Scientist: The target is an ESAT-6-like protein from Eubacteriales: MAQGKIVVETSRLDSTAAQVERLADQYQSEYGSLFGTVRDLQNAWSGEDNVAFTNQIEGFRNDFQKMERLMRDYAAYLRKVAESYRTTQDNVAAKAKTLSQGS

The starting nanobody, numbered sequentially, is: QVQLQESGGGLVEAGGSLRLSCLGSGLISRIVLRGWFRQAPGKEREFVASIFTAVGLTNYADSVKGRFTISRDNAKNTVYLQMSSLKPEDTAVYYCAGMDLQKRTVWGQGTQVTVSS

The predicted pose of the binder on its target:
């Protein structure tokens, strides 16, 4: 019962981590496309980007990148927790096998 | 369609200030980038300033940086150009403009700004 619950929980952690990574990928693609559109339209009116405009764009990009990093860090944390549970599980199983064989 | 109407032009002494307004009407929600251009006699129409109205990103021609400020009031569908430290070289017809996602530009009728020395 307890061992089965731990296996289900680690599987859910891994699945959630994968889902968060996919959401982060989509988020990155969407904000990248947004800034591409903004630059394209502005260049049609004023030509090449200048330093002041580029700085504003980079400020917004940095905010989106911070959120993306937090999402990926959360996914990595979930995977680390799942691995910690699996390592503990494997150690318990290995010890039980050694005791059984010694008997 | 989209209609743009400028106001606020006039005669002002060098060093003075003037605020232009651009009222948008019709299908204004199609317009994502709004701004100002100007045309002095015998010269090509030139970019002055722009604003992405949803997020407030701005851009300025080098000749007006630090002197002109573009802003918007989305509730009134209006874009403003605050002009300060005006020079005789700023004398021109000022046109407001709007661009949609297909890079199509609509123009206002223009308002005369004359800066006397």
């Amino acid at each position: 019962m307890a061992q089965g619950k731990i296996v289900v929980e680690t599987s859910r952690l891994d699945s959630t981590a994968a889902q968060v990574e996919r959401l982060a990928d989509q988020y990155q693609s969407e904000y990248g496309s947004l800034f591409g559109t903004v630059r394209d339209l502005q260049n049609a009116w004023s030509g090449e980007d200048n330093v002041a405009f580029t700085n504003q764009i980079e400020g917004f990009r940095n905010d989106f990148q911070k959120m993306e990093r937090l999402m990926r860090d959360y996914a990595a944390y979930l995977r680390k927790v799942a691995e910690s549970y699996r390592t503990t599980q494997d150690n318990v199983a290995a010890k039980a096998k050694t005791l059984s064989q010694g008997s | 369609q989209v209609q743009l109407q400028e106001s606020g032009g006039g005669l002002v002494e060098a060093g003075g200030s003037l605020r232009l307004s651009c009222l948008g009407s019709g299908l204004i929600s199609r317009i994502v980038l709004r701004g100002w251009f100007r045309q002095a006699p015998g010269k090509e129409r030139e970019f002055v300033a722009s604003i992405f109205t949803a997020v407030g990103l701005t851009n300025y021609a080098d000749s007006v940086k630090g002197r002109f400020t573009i802003s918007r009031d989305n509730a009134k569908n209006t874009v403003y150009l605050q002009m300060s430290s005006l020079k005789p070289e700023d004398t021109a017809v000022y046109y407001c403009a709007g661009m949609d996602l297909q890079k199509r530009t609509v123009w206002g009728q223009g308002t005369q700004v004359t800066v006397s020395s």

Colleague: Every structure and binding outcome here is predicted rather than measured.

Scientist: What happens with p.Gly98Ile, p.Leu101Phe and p.Thr105Trp in the binder's CDR3?

Colleague: Thr105 packs against and hydrogen-bonds to target Trp45, which Gly98 grazes; Leu101 brushes target Thr37 and Leu41. The predicted loss is large, with no reliable pose. Added bulk may crowd Trp45, though no swap is isolated.

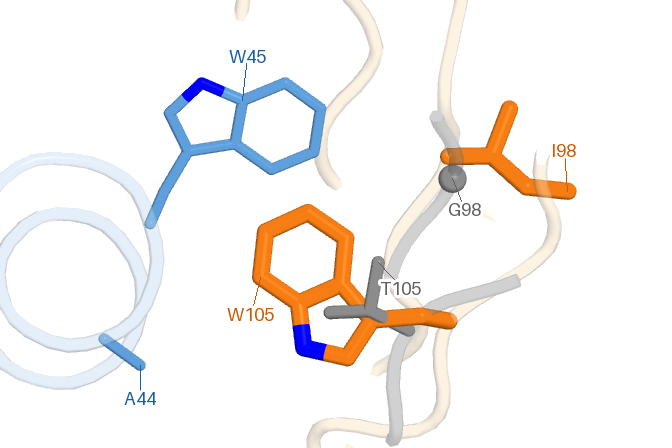
Binder swaps p.Thr105Trp and p.Gly98Ile beside target Ala44 and Trp45, with old side chains gray, new ones orange and target residues blue. Dashes in these pictures mark polar contacts in a single prediction; the text follows the consensus of the predictions, so the two can differ.

Scientist: How about p.Leu33Lys in CDR1, with p.Ala54Ile and p.Gly56Trp in CDR2?

Colleague: Leu33 rests on target Leu41 and Trp45, Ala54 has no steady partner, and Gly56 skims target Gln56. This is expected to enhance affinity, and all three carry forward. Lys33 still packs on Trp45, hydrogen-bonds to Leu41's backbone and forms a salt bridge with target Glu48. Ile54 reaches target Leu34, while Trp56 makes only glancing contact. Lysine's greasy stem and charged tip plausibly suit this mixed surface, but the credit is shared.

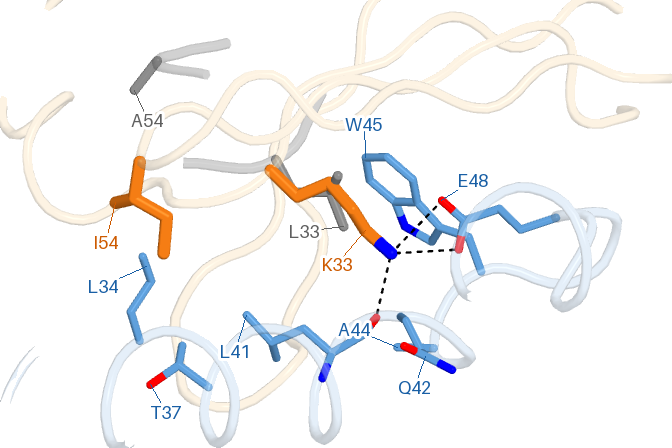
Swaps p.Leu33Lys and p.Ala54Ile near target Leu34, Leu41, Trp45 and Glu48.

Scientist: And p.Phe52Leu, p.Asn59Ile and p.Gly98Ala on that design?

Colleague: In CDR2, Phe52 covers target Val38, Leu41 and Phe53, while Asn59 meets target Glu48, Asp49 and Phe53, hydrogen-bonding to Asp49's backbone. Gly98 grazes target Trp45. Predicted affinity decreases sharply. Leu52 and Ala98 keep the same partners; Ile59 picks up target Ala52 but cannot make that hydrogen bond. Losing a polar side chain there may contribute.

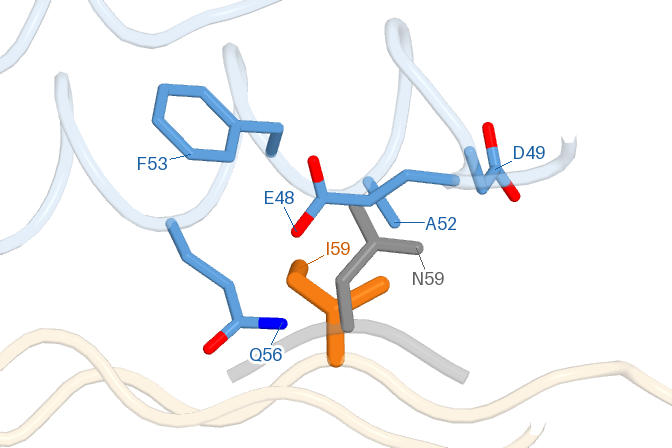
Swap p.Asn59Ile beside target Glu48, Asp49, Ala52 and Phe53.

Scientist: What do p.Val55Ile and p.Leu101Gln do?

Colleague: Val55 in CDR2 touches target Phe60, and Leu101 skims target Thr37 and Leu41. The pair is predicted to be advantageous and is kept. Ile55 spans target Leu34, Phe60 and Phe64, although Ile54 leaves Leu34. Gln101 stays peripheral, so better filling of that hydrophobic patch is the likelier reason.

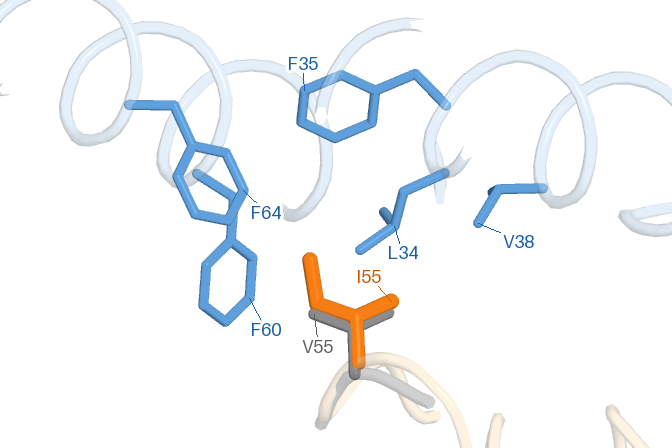
Swap p.Val55Ile among target Leu34, Phe60 and Phe64.

Scientist: What about p.Ser50Met, p.Ile54Phe and p.Leu57Ile, all in CDR2?

Colleague: Ser50 touches target Trp45 and hydrogen-bonds to Glu48; Ile54 now rests on target Thr37. Leu57 contacts target Val38, Phe53, Gln56, Ile57 and Phe60. The set is predicted to be tolerated, with affinity about level, and is not kept. Met50 trades the hydrogen bond for target Phe53, Phe54 adds target Leu34 and Val38, and binder Ile57 loses Val38. Binder Phe52 also leaves Phe53, so gains and losses may cancel.

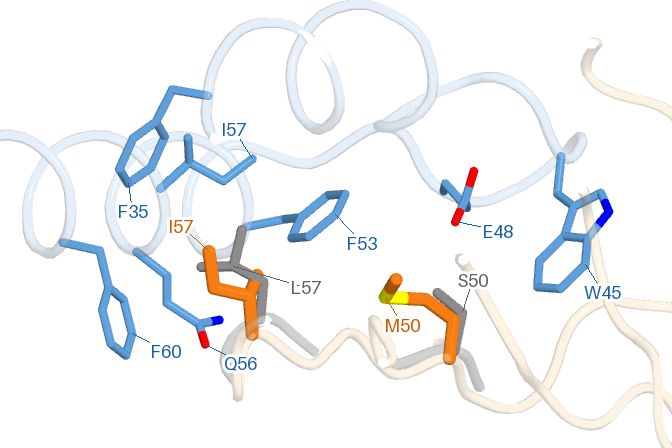
Swaps p.Leu57Ile and p.Ser50Met near target Trp45, Phe53, Ile57 and Phe60.

Scientist: Suppose p.Ser50Met and p.Leu57Ile come with p.Gln101Leu instead?

Colleague: Ser50 and Leu57 start with those same contacts, and Gln101 brushes target Thr37 and Leu41. This is predicted to bind more tightly and becomes the best design so far. Met50 bridges target Trp45 and Phe53, binder Ile57 again loses only Val38, and framework Phe47 regains Trp45. Leu101 remains peripheral. Packing between the aromatic rings probably helps, but the previous trial had it too. Keeping Ile54 or restoring Leu101 could make the difference.

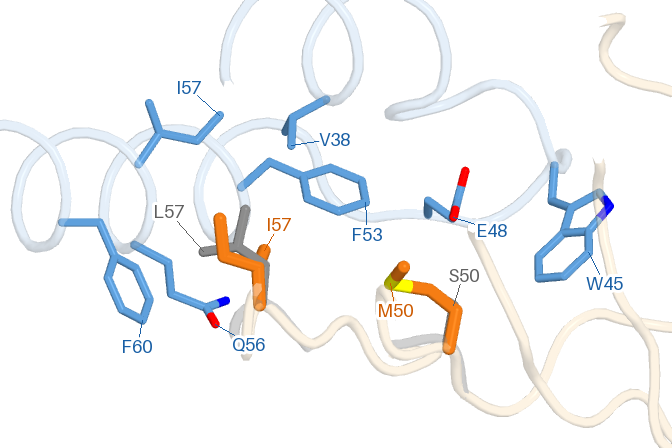
Swaps p.Leu57Ile and p.Ser50Met with target Val38, Trp45, Phe53 and Phe60.

Scientist: How do p.Phe52Glu, p.Ile55Met and p.Ile57Tyr fare?

Colleague: Phe52 lies on target Val38, Leu41 and Phe53; Ile55 on target Leu34, Phe60 and Phe64; binder Ile57 on target Phe53, Gln56, Ile57 and Phe60. They are predicted to be severely damaging, and no dependable complex emerges. Burying glutamate's charge among hydrophobic residues is a likely cost.

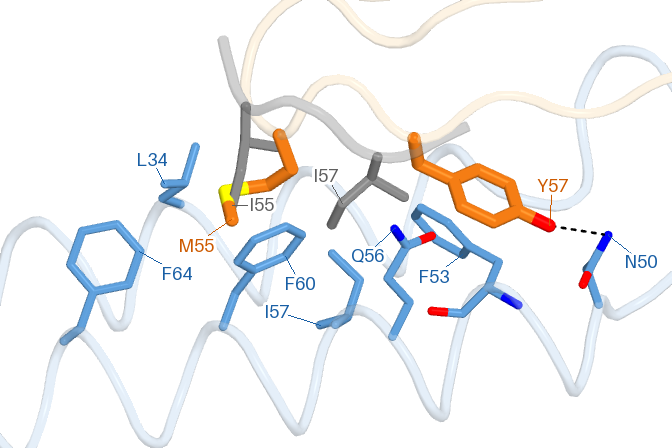
Swaps p.Ile57Tyr and p.Ile55Met near target Leu34, Phe53, Phe60 and Phe64.

Scientist: And restoring starting residues with p.Met50Ser and p.Trp56Gly?

Colleague: Met50 sits against target Trp45 and Phe53, while Trp56 skims target Gln56 and Phe60. That is expected to reduce affinity greatly. Ser50 recovers its hydrogen bond to Glu48, but both it and binder Asn59 lose Phe53. Gly56 only grazes Gln56. Weaker packing may matter, as may a floppier loop, though the contacts hardly explain a drop this large.

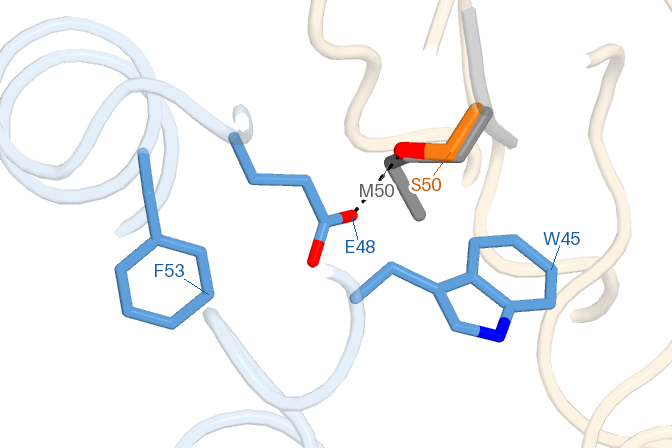
Swap p.Met50Ser beside target Trp45, Glu48 and Phe53.

Scientist: What comes of p.Phe52Tyr with p.Ile54Gly?

Colleague: Phe52 covers target Val38, Leu41 and Phe53, and Ile54 touches target Thr37. The variant is predicted to bind more weakly. Tyr52 keeps its partners and hydrogen-bonds to Val38's backbone, but Gly54 merely brushes target Leu34, and binder Met50 and Asn59 lose Phe53. The new bond apparently fails to repay the lost packing.

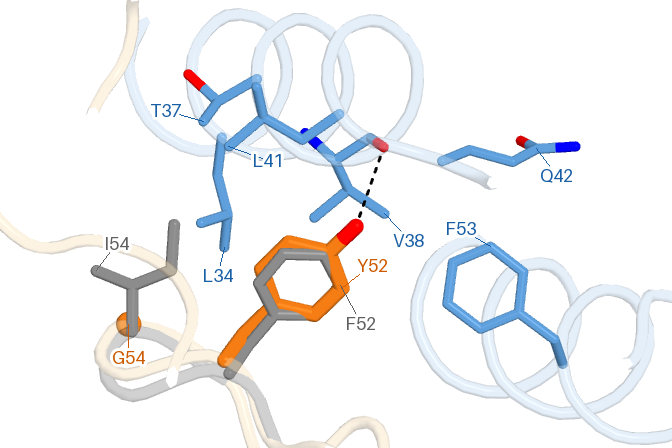
Swaps p.Phe52Tyr and p.Ile54Gly near target Leu34, Thr37, Val38 and Phe53.

Scientist: What about p.Ile55Trp, p.Met99Glu and p.Thr105Phe?

Colleague: Ile55 fills the target's Leu34, Phe60 and Phe64 patch. In CDR3, Met99 contacts target Ala44 and Trp45, and Thr105 hydrogen-bonds to Trp45. The predicted loss is steep, without a trustworthy pose. Bulkier rings, a new charge or the missing hydroxyl could each be responsible.

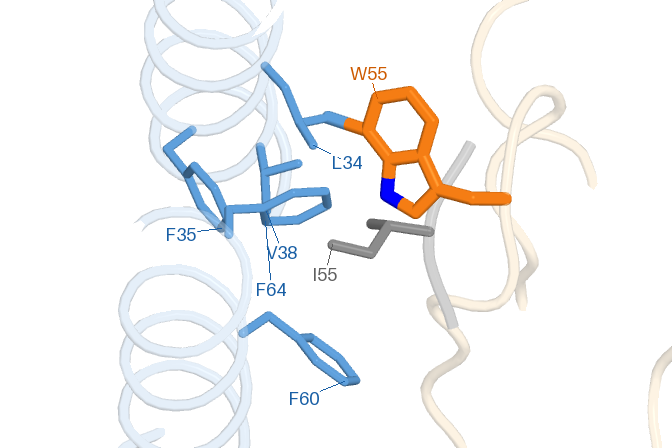
Swap p.Ile55Trp among target Leu34, Phe60 and Phe64.

Scientist: How does p.Phe52Tyr do alongside p.Trp56Phe and p.Met99Phe?

Colleague: Phe52 sits on target Val38, Leu41 and Phe53, Trp56 skims target Gln56 and Phe60, and Met99 meets target Ala44 and Trp45. Predicted affinity decreases markedly, and the placement is uncertain. Tyr52 still gave a pose earlier, which casts suspicion on the other swaps, perhaps a rigid ring replacing flexible Met99.

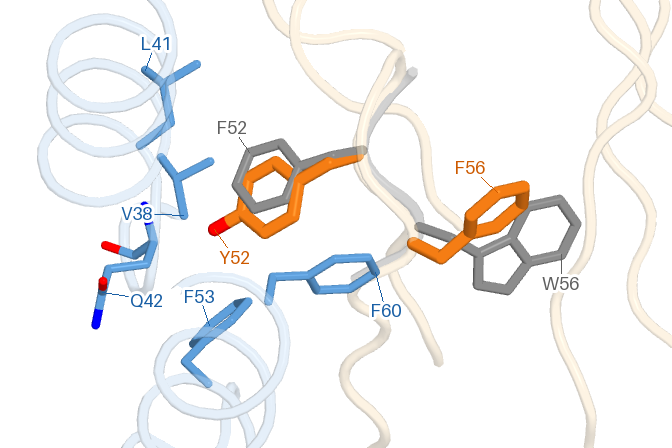
Swaps p.Phe52Tyr and p.Trp56Phe, laid onto the earlier design's pose, near target Val38, Leu41, Phe53 and Phe60.

Scientist: And p.Ile57Asp with p.Gly98Thr?

Colleague: Binder Ile57 nestles against target Phe53, Gln56, Ile57 and Phe60, while Gly98 grazes target Trp45. The pair is predicted to be highly damaging, leaving no credible pose. Aspartate probably suits that oily surface poorly, and position 98 may lack room for a side chain.

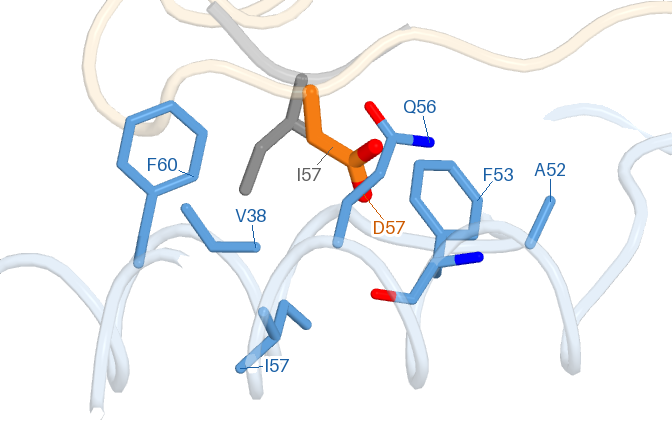
Swap p.Ile57Asp, laid onto the earlier design's pose, near target Phe53, Gln56, Ile57 and Phe60.

Scientist: What follows from p.Lys33Gly and p.Asn59Gln?

Colleague: Lys33 engages target Leu41, Trp45 and Glu48, and Asn59 hydrogen-bonds to the backbone of target Asp49. They are expected to reduce affinity substantially, and the complex is unresolved. Glycine offers neither packing nor a salt bridge, and glutamine may be too long for asparagine's bond.

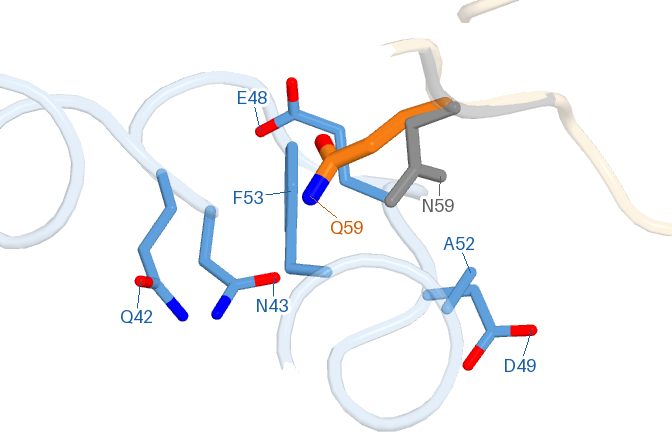
Swap p.Asn59Gln, laid onto the earlier design's pose, beside target Glu48, Asp49 and Phe53.

Scientist: How about p.Phe52Trp, p.Ile57Thr and p.Asp100Pro?

Colleague: Phe52 and binder Ile57 both lean on target Phe53 and nearby hydrophobic residues; Asp100 in CDR3 brushes target Leu41. This is a large predicted loss, with no convincing pose. Tryptophan may be too big, threonine too polar, or proline may distort the loop.

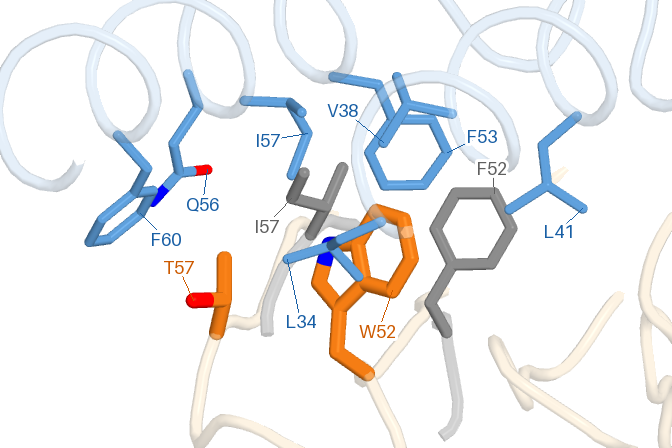
Swaps p.Phe52Trp and p.Ile57Thr near target Val38, Leu41, Phe53 and Phe60.

Scientist: And p.Gly35Asn, p.Ile55Tyr and p.Thr105Val?

Colleague: Gly35 in CDR1 skims target Trp45, Thr105 hydrogen-bonds to it, and Ile55 contacts target Leu34, Phe60 and Phe64. The design is predicted to bind far more weakly, with no settled pose. Valine resembles threonine but lacks its hydroxyl, so that bond may matter; crowding by either other swap is also plausible.

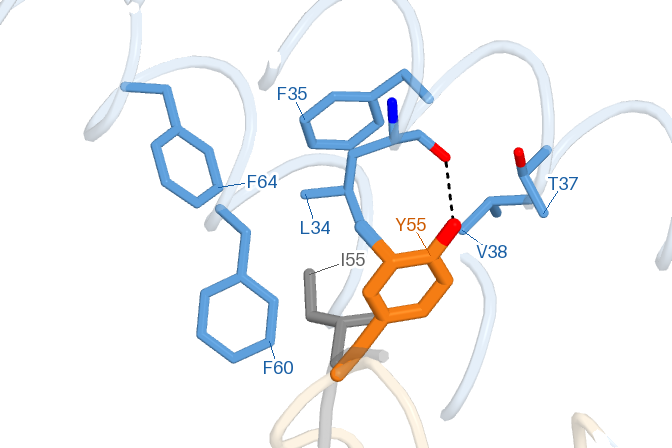
Swap p.Ile55Tyr among target Leu34, Phe60 and Phe64.

Scientist: What do p.Lys33Ile, p.Phe52Trp and p.Trp56Ser give?

Colleague: Lys33 pairs with target Glu48 and touches Leu41 and Trp45; Phe52 covers target Val38, Leu41 and Phe53; Trp56 skims target Gln56 and Phe60. Predicted affinity decreases heavily, and no reliable pose appears. Isoleucine cannot form lysine's polar bonds, but the starting design managed with leucine there, so the other swaps may contribute.

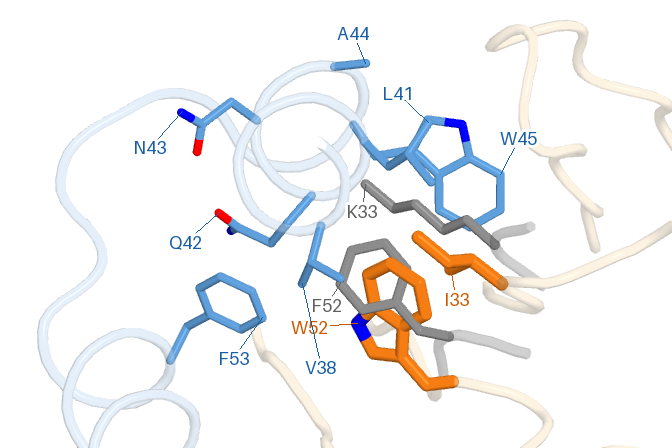
Swaps p.Lys33Ile and p.Phe52Trp near target Val38, Leu41, Trp45 and Phe53.

Scientist: Which design comes out best overall?

Colleague: The sixth trial's, carrying p.Leu33Lys, p.Ser50Met, p.Ala54Ile, p.Val55Ile, p.Gly56Trp and p.Leu57Ile, with Leu101 restored. It has a confidently modelled interface and is predicted to bind far more tightly than the start: QVQLQESGGGLVEAGGSLRLSCLGSGLISRIVKRGWFRQAPGKEREFVAMIFTIIWITNYADSVKGRFTISRDNAKNTVYLQMSSLKPEDTAVYYCAGMDLQKRTVWGQGTQVTVSS

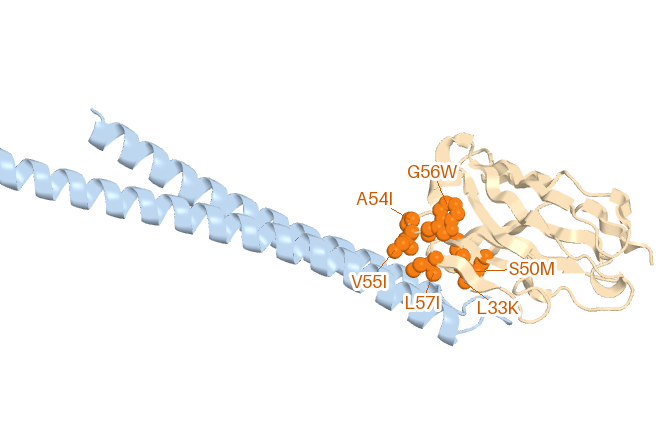
The whole final complex, target pale blue and binder pale orange, with side chains that differ from the start as orange spheres.

Scientist: So what does this target want from a binder?

Colleague: The predictions favor enclosing target Trp45 with binder Lys33, Phe37, Phe47, Met50, Ala97, Met99 and Thr105, keeping the threonine's hydrogen bond. Along the target's helices, they favor hydrophobic CDR2 side chains: Met50 and Phe52 at Phe53, Ile54 at Thr37, Ile55 at Leu34, Phe60 and Phe64, and binder Ile57 at Phe53 and Phe60. The target's acidic loop suits polar partners, with binder Lys33 at Glu48, and Asn59 and framework Lys65 at Asp49. Binder Trp56 seems worth keeping despite its light contact.

The predictions disfavor charges or larger rings at binder positions 52 and 57, aromatics at 55, and replacing Gly35, Gly98, Met99 or Thr105 around target Trp45. Since every trial combines swaps, these preferences remain inferences.